The target is a DUF309 domain-containing protein from Alteribacter, with the sequence: MQYPEEYKEYLVYFQAERDLFECHEVMEEKWKEDRQDHWLALIQLAVSLYHHRQGNFPGAVRLLKKVIVTAEQKPAVFRSLGIDTDKWLNLMRERLAVLKKREGYTSFNLPFSDAGLEQDLMSKSRKEGFLWGEPETADNKNLVYKHKLRDRSDVIEARRKSLIKKRKEREAN

The starting design is a minibinder of 67 residues: SRFRRVLARLLAALKFANPDLYFLVYIFGYSSDDDDSDEEKLEVLAEYLEFFPDSVVEEFREIYEEE

Modelled complex:
Amino acid sequence: MQYPEEYKEYLVYFQAERDLFECHEVMEEKWKEDRQDHWLALIQLAVSLYHHRQGNFPGAVRLLKKVIVTAEQKPAVFRSLGIDTDKWLNLMRERLAVLKKREGYTSFNLPFSDAGLEQDLMSKSRKEGFLWGEPETADNKNLVYKHKLRDRSDVIEARRKSLIKKRKEREAN
Amino acid sequence: SRFRRVLARLLAALKFANPDLYFLVYIFGYSSDDDDSDEEKLEVLAEYLEFFPDSVVEEFREIYEEE
Repeated sequence: MQYPEEYKEYLVYFQAERDLFECHEVMEEKWKEDRQDHWLALIQLAVSLYHHRQGNFPGAVRLLKKVIVTAEQKPAVFRSLGIDTDKWLNLMRERLAVLKKREGYTSFNLPFSDAGLEQDLMSKSRKEGFLWGEPETADNKNLVYKHKLRDRSDVIEARRKSLIKKRKEREAN
Repeated sequence: SRFRRVLARLLAALKFANPDLYFLVYIFGYSSDDDDSDEEKLEVLAEYLEFFPDSVVEEFREIYEEE
């Protein structure tokens, strides 16, 4: 079956590289083009797991709840993406229970109904030096806190100082 | 609502300065529970933002105090 290139890139980041931050970047461009709920759900899944891994339980719980609702409402769409949606829903509900107990993160594997897709991605991942479906190492700070390492604090601080200055000028007038 | 005003101002501050962080805050706000009060939503947002760079947390606090 033909799958969008962004979706296949997402799957390699998700299930091989375990770069959950890059999952949202790749799929965000696809989602912005057509605003489809199924692309948003895949982004929300990756970001939920990303936050679980760093211990941000409010983010993890809220986002995963939304993924479950979307998958329940549109199961045929995810089946058309080669996902075993019934198994996927069960895995997500199990993860939600783990999150509500504030239990530690373990890797999450998408279950596939399209074996050909999974085999192709496994082959591609191996050529790139990654093992498909293997648990990630929890102590890789570069992957766990990637958004903090990409901090643009110099730009944000400059904007914050500008807004404080404008507020003080408005108050003086 | 207060929650929507705080979220919108925070998103505006992030939009050009840090697009990756903008999106992470955006999808969290998009996922907010309509049954929660504005104060409950703001508390959950504040807890969520504690895992973000200090500059984002400081920006949120300034906006929160103004609103």

The site is largely helical. The target presents nonpolar side chains such as Phe21, Trp31, Leu40, Ile43 and Val47, a stretch running from His51 through Gly59, and basic residues including Arg62 and Lys66. The binder meets this surface mainly with helices 2 and 3 and the loops that follow them. All the structures and effects on binding described here are computed, and none has been measured. Each variant is made from the best design so far and compared with it.

F28Y, in binder helix 2, is predicted to weaken binding greatly. Phe28 lies against target Gly59 and Arg62, whereas the tyrosine variant cannot be placed on the target with confidence. The only addition is a hydroxyl, which suggests that the site lacks either room or a hydrogen-bonding partner for it.

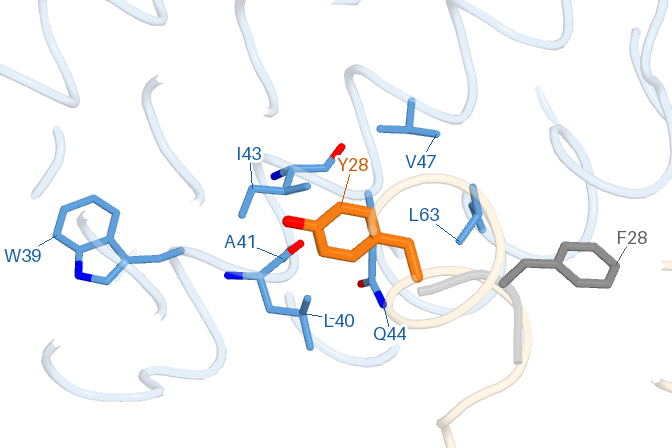
F28Y overlaid on the earlier pose, with the old side chain gray, the new one orange and target residues, including Gln44, Val47 and Leu63, blue. The close-ups each come from a single predicted structure, whose polar contacts are dashed; a bond that most other predictions lack is treated as absent in the text.

E66V, in helix 4, is predicted to be highly deleterious. Binder Glu66 has no stable contact with the target, yet the valine variant has no reliable bound pose. The contacts do not explain this result.

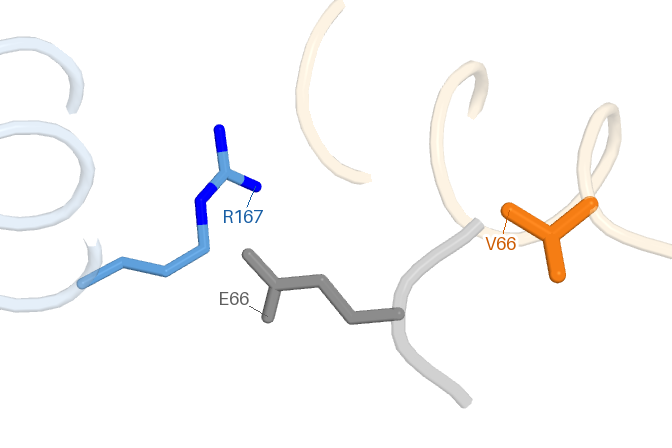
E66V overlaid on the earlier pose, with target Arg167.

With S32F, in the loop after helix 2, the design is predicted to bind far better. Serine only grazes target Arg62, while phenylalanine packs against it and the binder shifts position. An aromatic ring offers a broad face to arginine's flat, charged head and aliphatic stem, a likely source of the gain. S32F is carried forward.

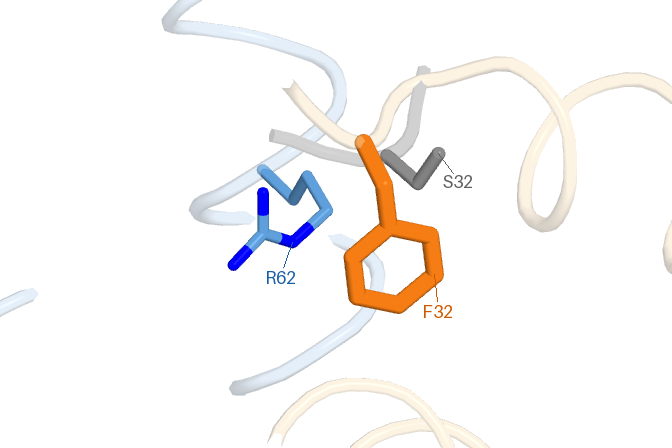
S32F beside target Arg62.

The helix 4 variant E59I is expected to be a weaker binder. Neither side chain makes a lasting contact with the target, so although the pose changes, no direct interaction accounts for the loss.

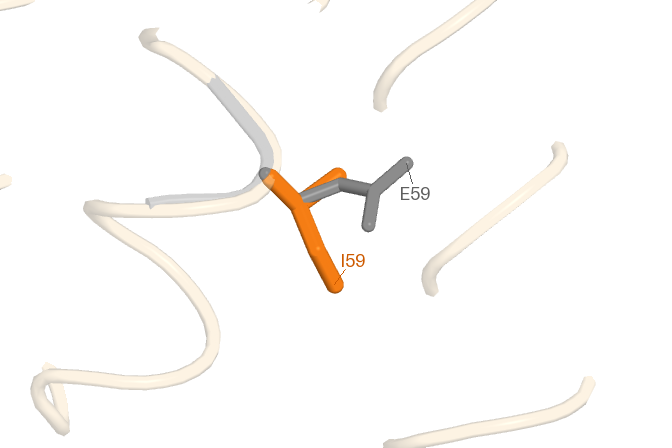
E59I, with no target residue near enough to be drawn.

E43R reverses a charge in helix 3 and is predicted to be harmful. The binder moves, but neither glutamate nor arginine steadily engages the target. Extra positive charge may be unwelcome near a site rich in arginine, though the contacts show no specific repulsion.

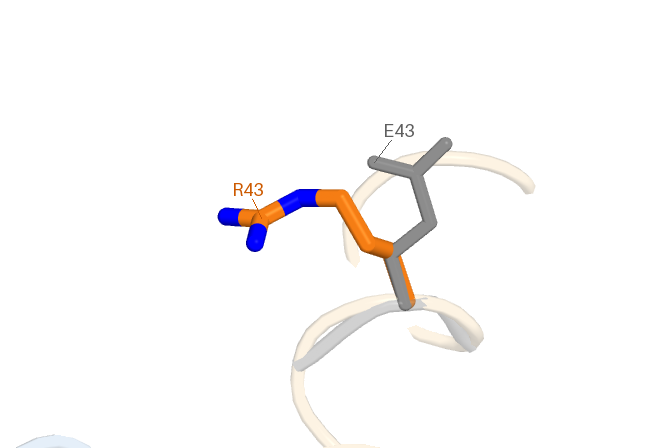
E43R on the binder, with no target residue in view.

Substituting isoleucine in helix 3, E47I, is predicted to weaken binding sharply. Glu47 rests against target Pro58 and Arg159 and forms a salt bridge with Arg102. Isoleucine yields no dependable pose, perhaps because a branched, uncharged side chain is a poor match for these basic neighbours.

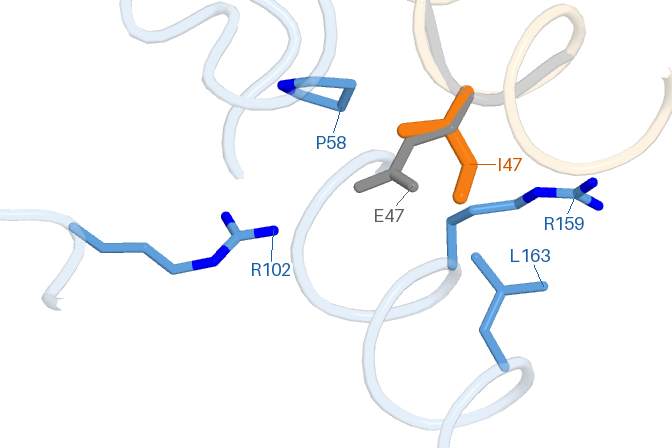
E47I overlaid on the earlier pose, among target Pro58, Arg102, Arg159 and Leu163.

A variant combining L24W in helix 2 with F52L in the loop after helix 3 is predicted to bind far worse. Trp24 keeps leucine's contacts with target Phe21 and Val47 and adds His24, Tyr50 and His51. Phe52 had packed against target Leu149 and made a backbone hydrogen bond to Arg150, but Leu52 merely brushes His147. In the shifted pose, binder Ile27 reaches target Ile43, while Glu47 loses its salt bridge and Tyr48 loses its packing and backbone hydrogen bond with target Asn56. Added contacts at one position can thus accompany a poorer interface overall, though this pair does not show which substitution is responsible.

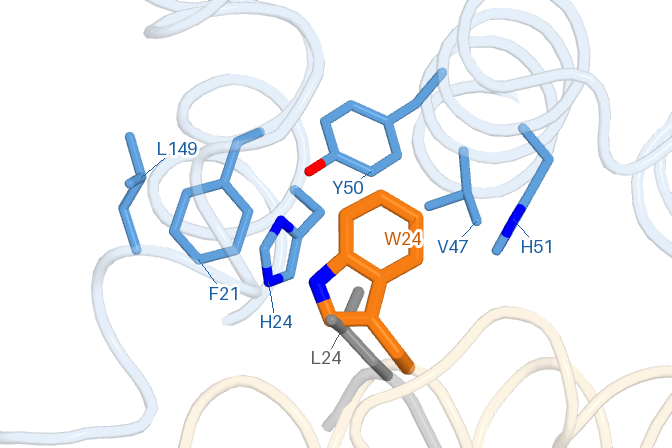
L24W among target Phe21, His24, Val47, Tyr50 and His51.

Together, F16R in helix 1 and D36E in the loop after helix 2 are predicted to be beneficial. Position 16 has no steady target contact before or after, and Glu36 preserves aspartate's salt bridge to target Arg62 with a longer reach. Elsewhere, binder Tyr26 gains a hydrogen bond to target Arg35, and Ile27 gains packing against target Trp31 and Ile43. Binder Glu47 loses its salt bridge to Arg102, suggesting that this pairing is dispensable, and Tyr48 no longer packs against target Asn56. Neither substitution can be credited alone, and both are carried forward.

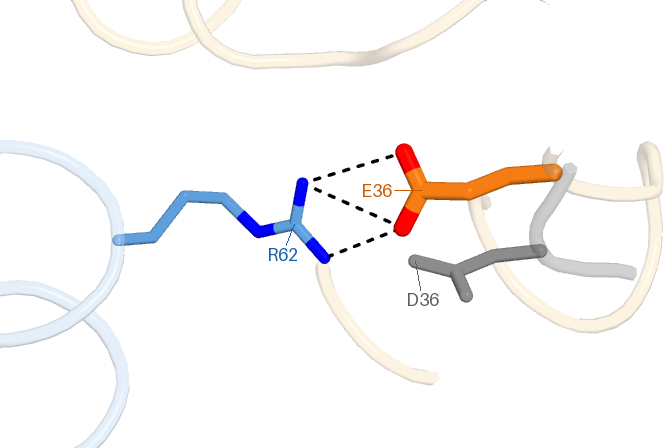
D36E beside target Arg62.

Y26P, within helix 2, is predicted to be very harmful. Tyr26 lies against target Trp31 and hydrogen-bonds to Arg35, and with proline no confident placement emerges. Proline lacks the aromatic ring, the hydroxyl and the backbone NH that a helix uses, so both the contacts and their support probably suffer.

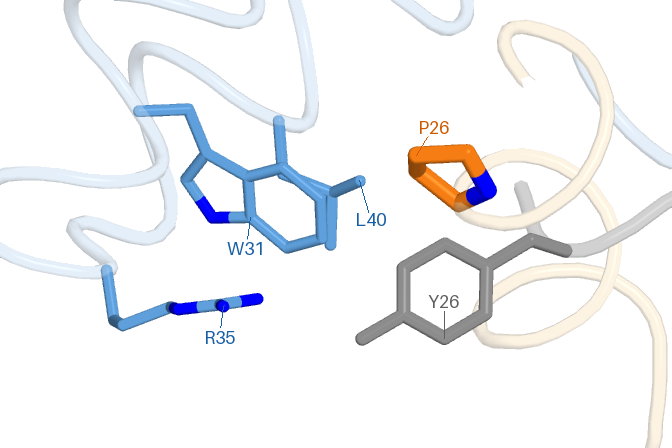
Y26P overlaid on the earlier pose, with target Trp31, Arg35 and Leu40.

The pair F51L and P53N, at the end of helix 3 and in the following loop, is predicted to weaken binding. Phe51 spans target Gly55, Asn56 and Ile156, of which leucine retains only Asn56 as the binder shifts. Pro53 lightly touches target Lys148, and asparagine finds no steady partner. Reduced coverage at position 51 is a plausible cause, but the effects are not separated.

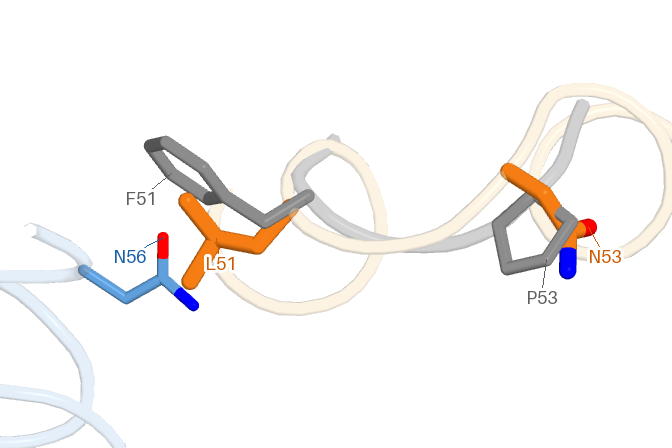
F51L and P53N with target Asn56.

F52L alone is expected to give a much weaker binder. In the best design so far, Phe52 packs against target His51. Leucine just skims target His147, the pose moves, and binder Tyr48 loses contact with target Gly59. F52L could therefore explain much of the earlier result with L24W, although the background differs.

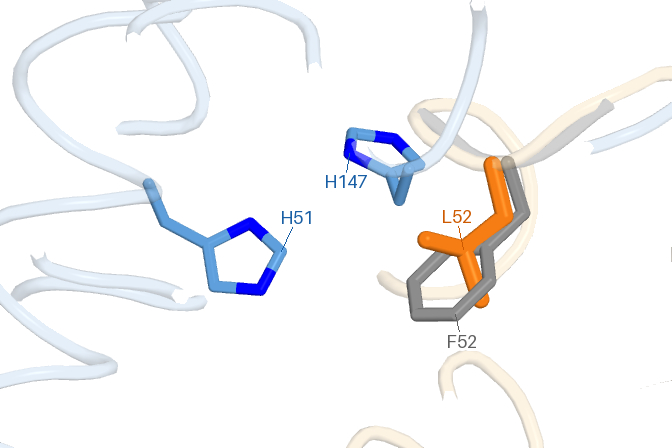
F52L with target His51 and His147.

At the same position, F52V is also predicted to be strongly deleterious. Valine gives up the packing against target His51 and makes no stable contact in its place. With two smaller aliphatic residues faring badly, the position seems to need the reach or flat face of a ring.

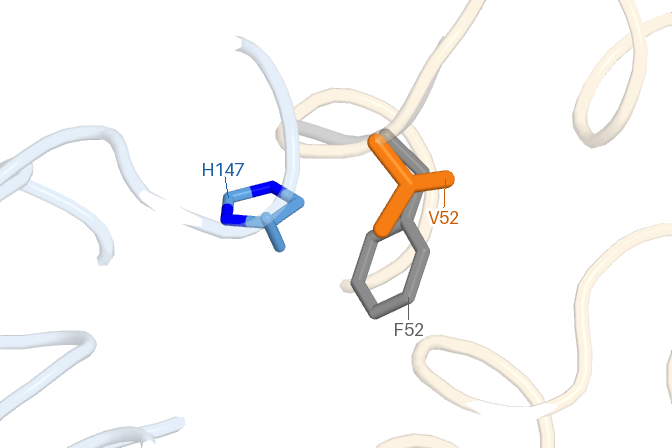
F52V with target His147.

With L49I and E50P in helix 3, the design is predicted to bind worse. Position 49 has no persistent target contact in either form. Glu50 makes a backbone hydrogen bond to target Arg152 and lies against Arg159, and proline does neither. That loss, or distortion of the helix, may be responsible, although a contribution from L49I cannot be excluded.

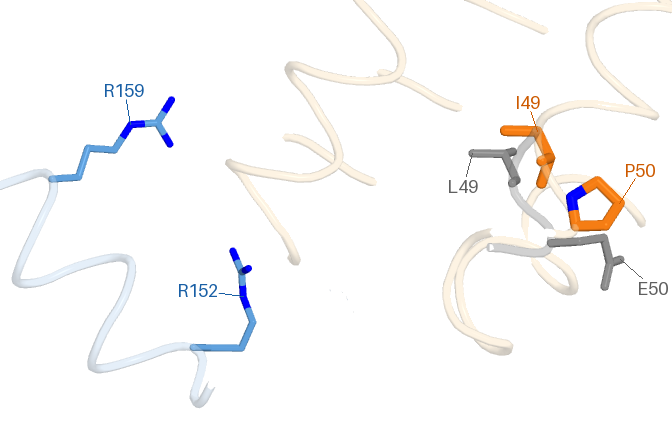
L49I and E50P with target Arg152 and Arg159.

V44A shortens a helix 3 side chain and is predicted to weaken binding severely. Valine packs against target Arg62, which alanine scarcely reaches. As the pose shifts, binder Ile27 and Tyr30 lose target Trp31, and Ser31 loses its backbone hydrogen bond to target Arg62. The valine apparently helps to seat the neighbouring helix as well as its own.

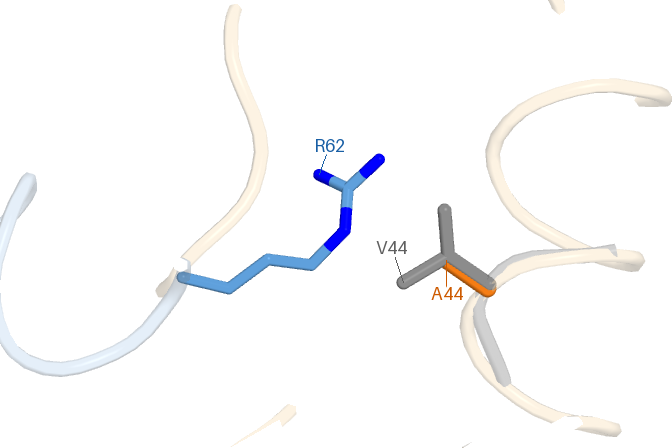
V44A beside target Arg62.

Y30D in helix 2 and Y48K in helix 3 are together predicted to be highly deleterious. Tyr30 covers target Trp31 and Leu40, while Tyr48 packs against target His51 and Gly59 and hydrogen-bonds to the histidine. The variant has no trustworthy pose. Charged side chains presumably replace this ring packing poorly, but the share of each is unknown.

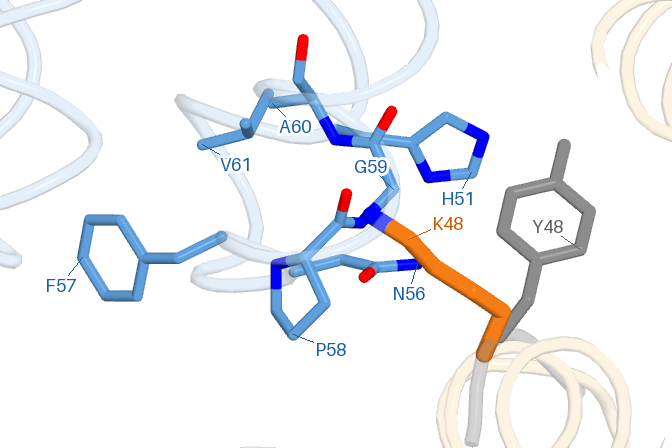
Y48K overlaid on the earlier pose, near target His51, Asn56, Pro58 and Gly59.

The loop variant F32M is predicted to bind much worse. Phenylalanine's packing against target Arg62 gives way to glancing contacts with Arg62 and Lys66. The repositioned binder gains a salt bridge from Asp20 to target Arg150 and a backbone hydrogen bond from Phe51 to target His147. However, its Tyr26, Ile27 and Phe28 lose target Arg35, Trp31 and Leu63, respectively. Both serine and methionine fall well short of phenylalanine, which points to the value of the ring itself.

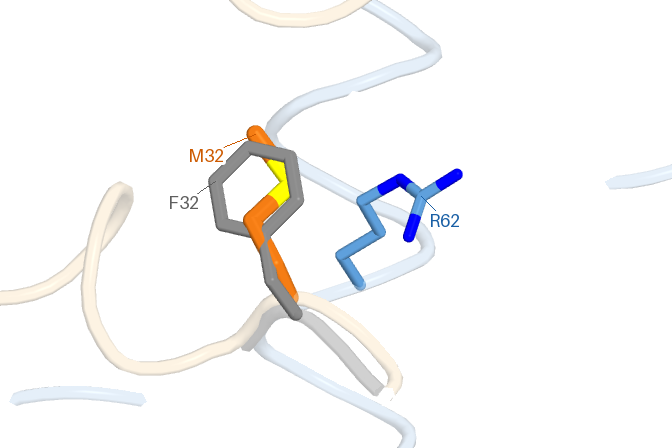
F32M beside target Arg62.

F23S, in helix 2, is predicted to strengthen binding. Phe23 packs against target His24, Glu28 and Ile43, whereas serine only just meets His24 and Glu28. The reduced contact does not itself explain the gain, though a small polar group may suit these polar neighbours better than a bulky ring. F23S is retained.

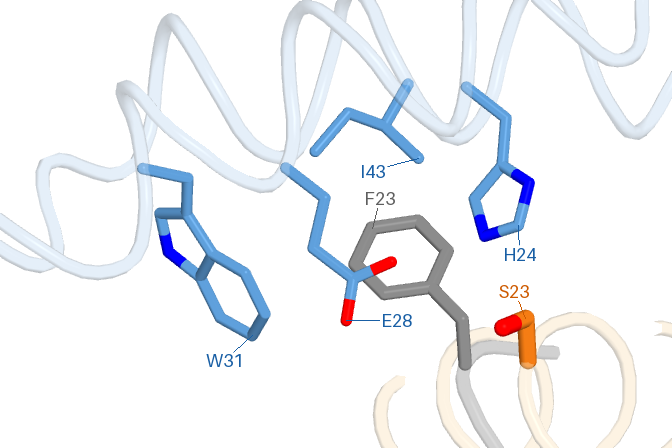
F23S among target His24, Glu28, Trp31 and Ile43.

The best design overall carries F16R, F23S, S32F and D36E. Its interface is modelled with confidence, and it is predicted to bind far better than the start. Its sequence is: SRFRRVLARLLAALKRANPDLYSLVYIFGYSFDDDESDEEKLEVLAEYLEFFPDSVVEEFREIYEEE

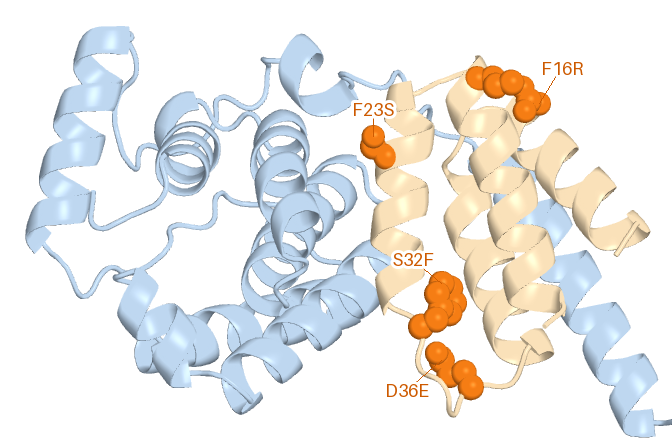
The final complex, with the target pale blue, the binder pale orange and side chains that differ from the start as orange spheres.

The predictions favor a binder that surrounds target Arg62, using phenylalanine at 28 and 32, valine at 44, a backbone hydrogen bond from Ser31 and an acidic side chain at 36. Along helix 2, they favor Tyr26, Ile27 and Tyr30 against target Trp31, with Tyr26 also bonding to target Arg35, and serine over phenylalanine at 23. Along helix 3 and its loop, they favor glutamate at 47 beside target Pro58 and an aromatic ring at 52. Binder Tyr48 against target His51, Phe51 across target Gly55 and Asn56, and Glu50 beside target Arg159 also appear worth keeping, although that evidence comes from paired substitutions.

The predictions disfavor aliphatic replacements for the rings at 32 and 52, a hydroxyl on the ring at 28, a smaller side chain at 44, and proline in the contacting helices. They also caution against treating residues outside the interface as free to change, since the substitutions at binder Glu43, Glu59 and Glu66 are each expected to weaken binding.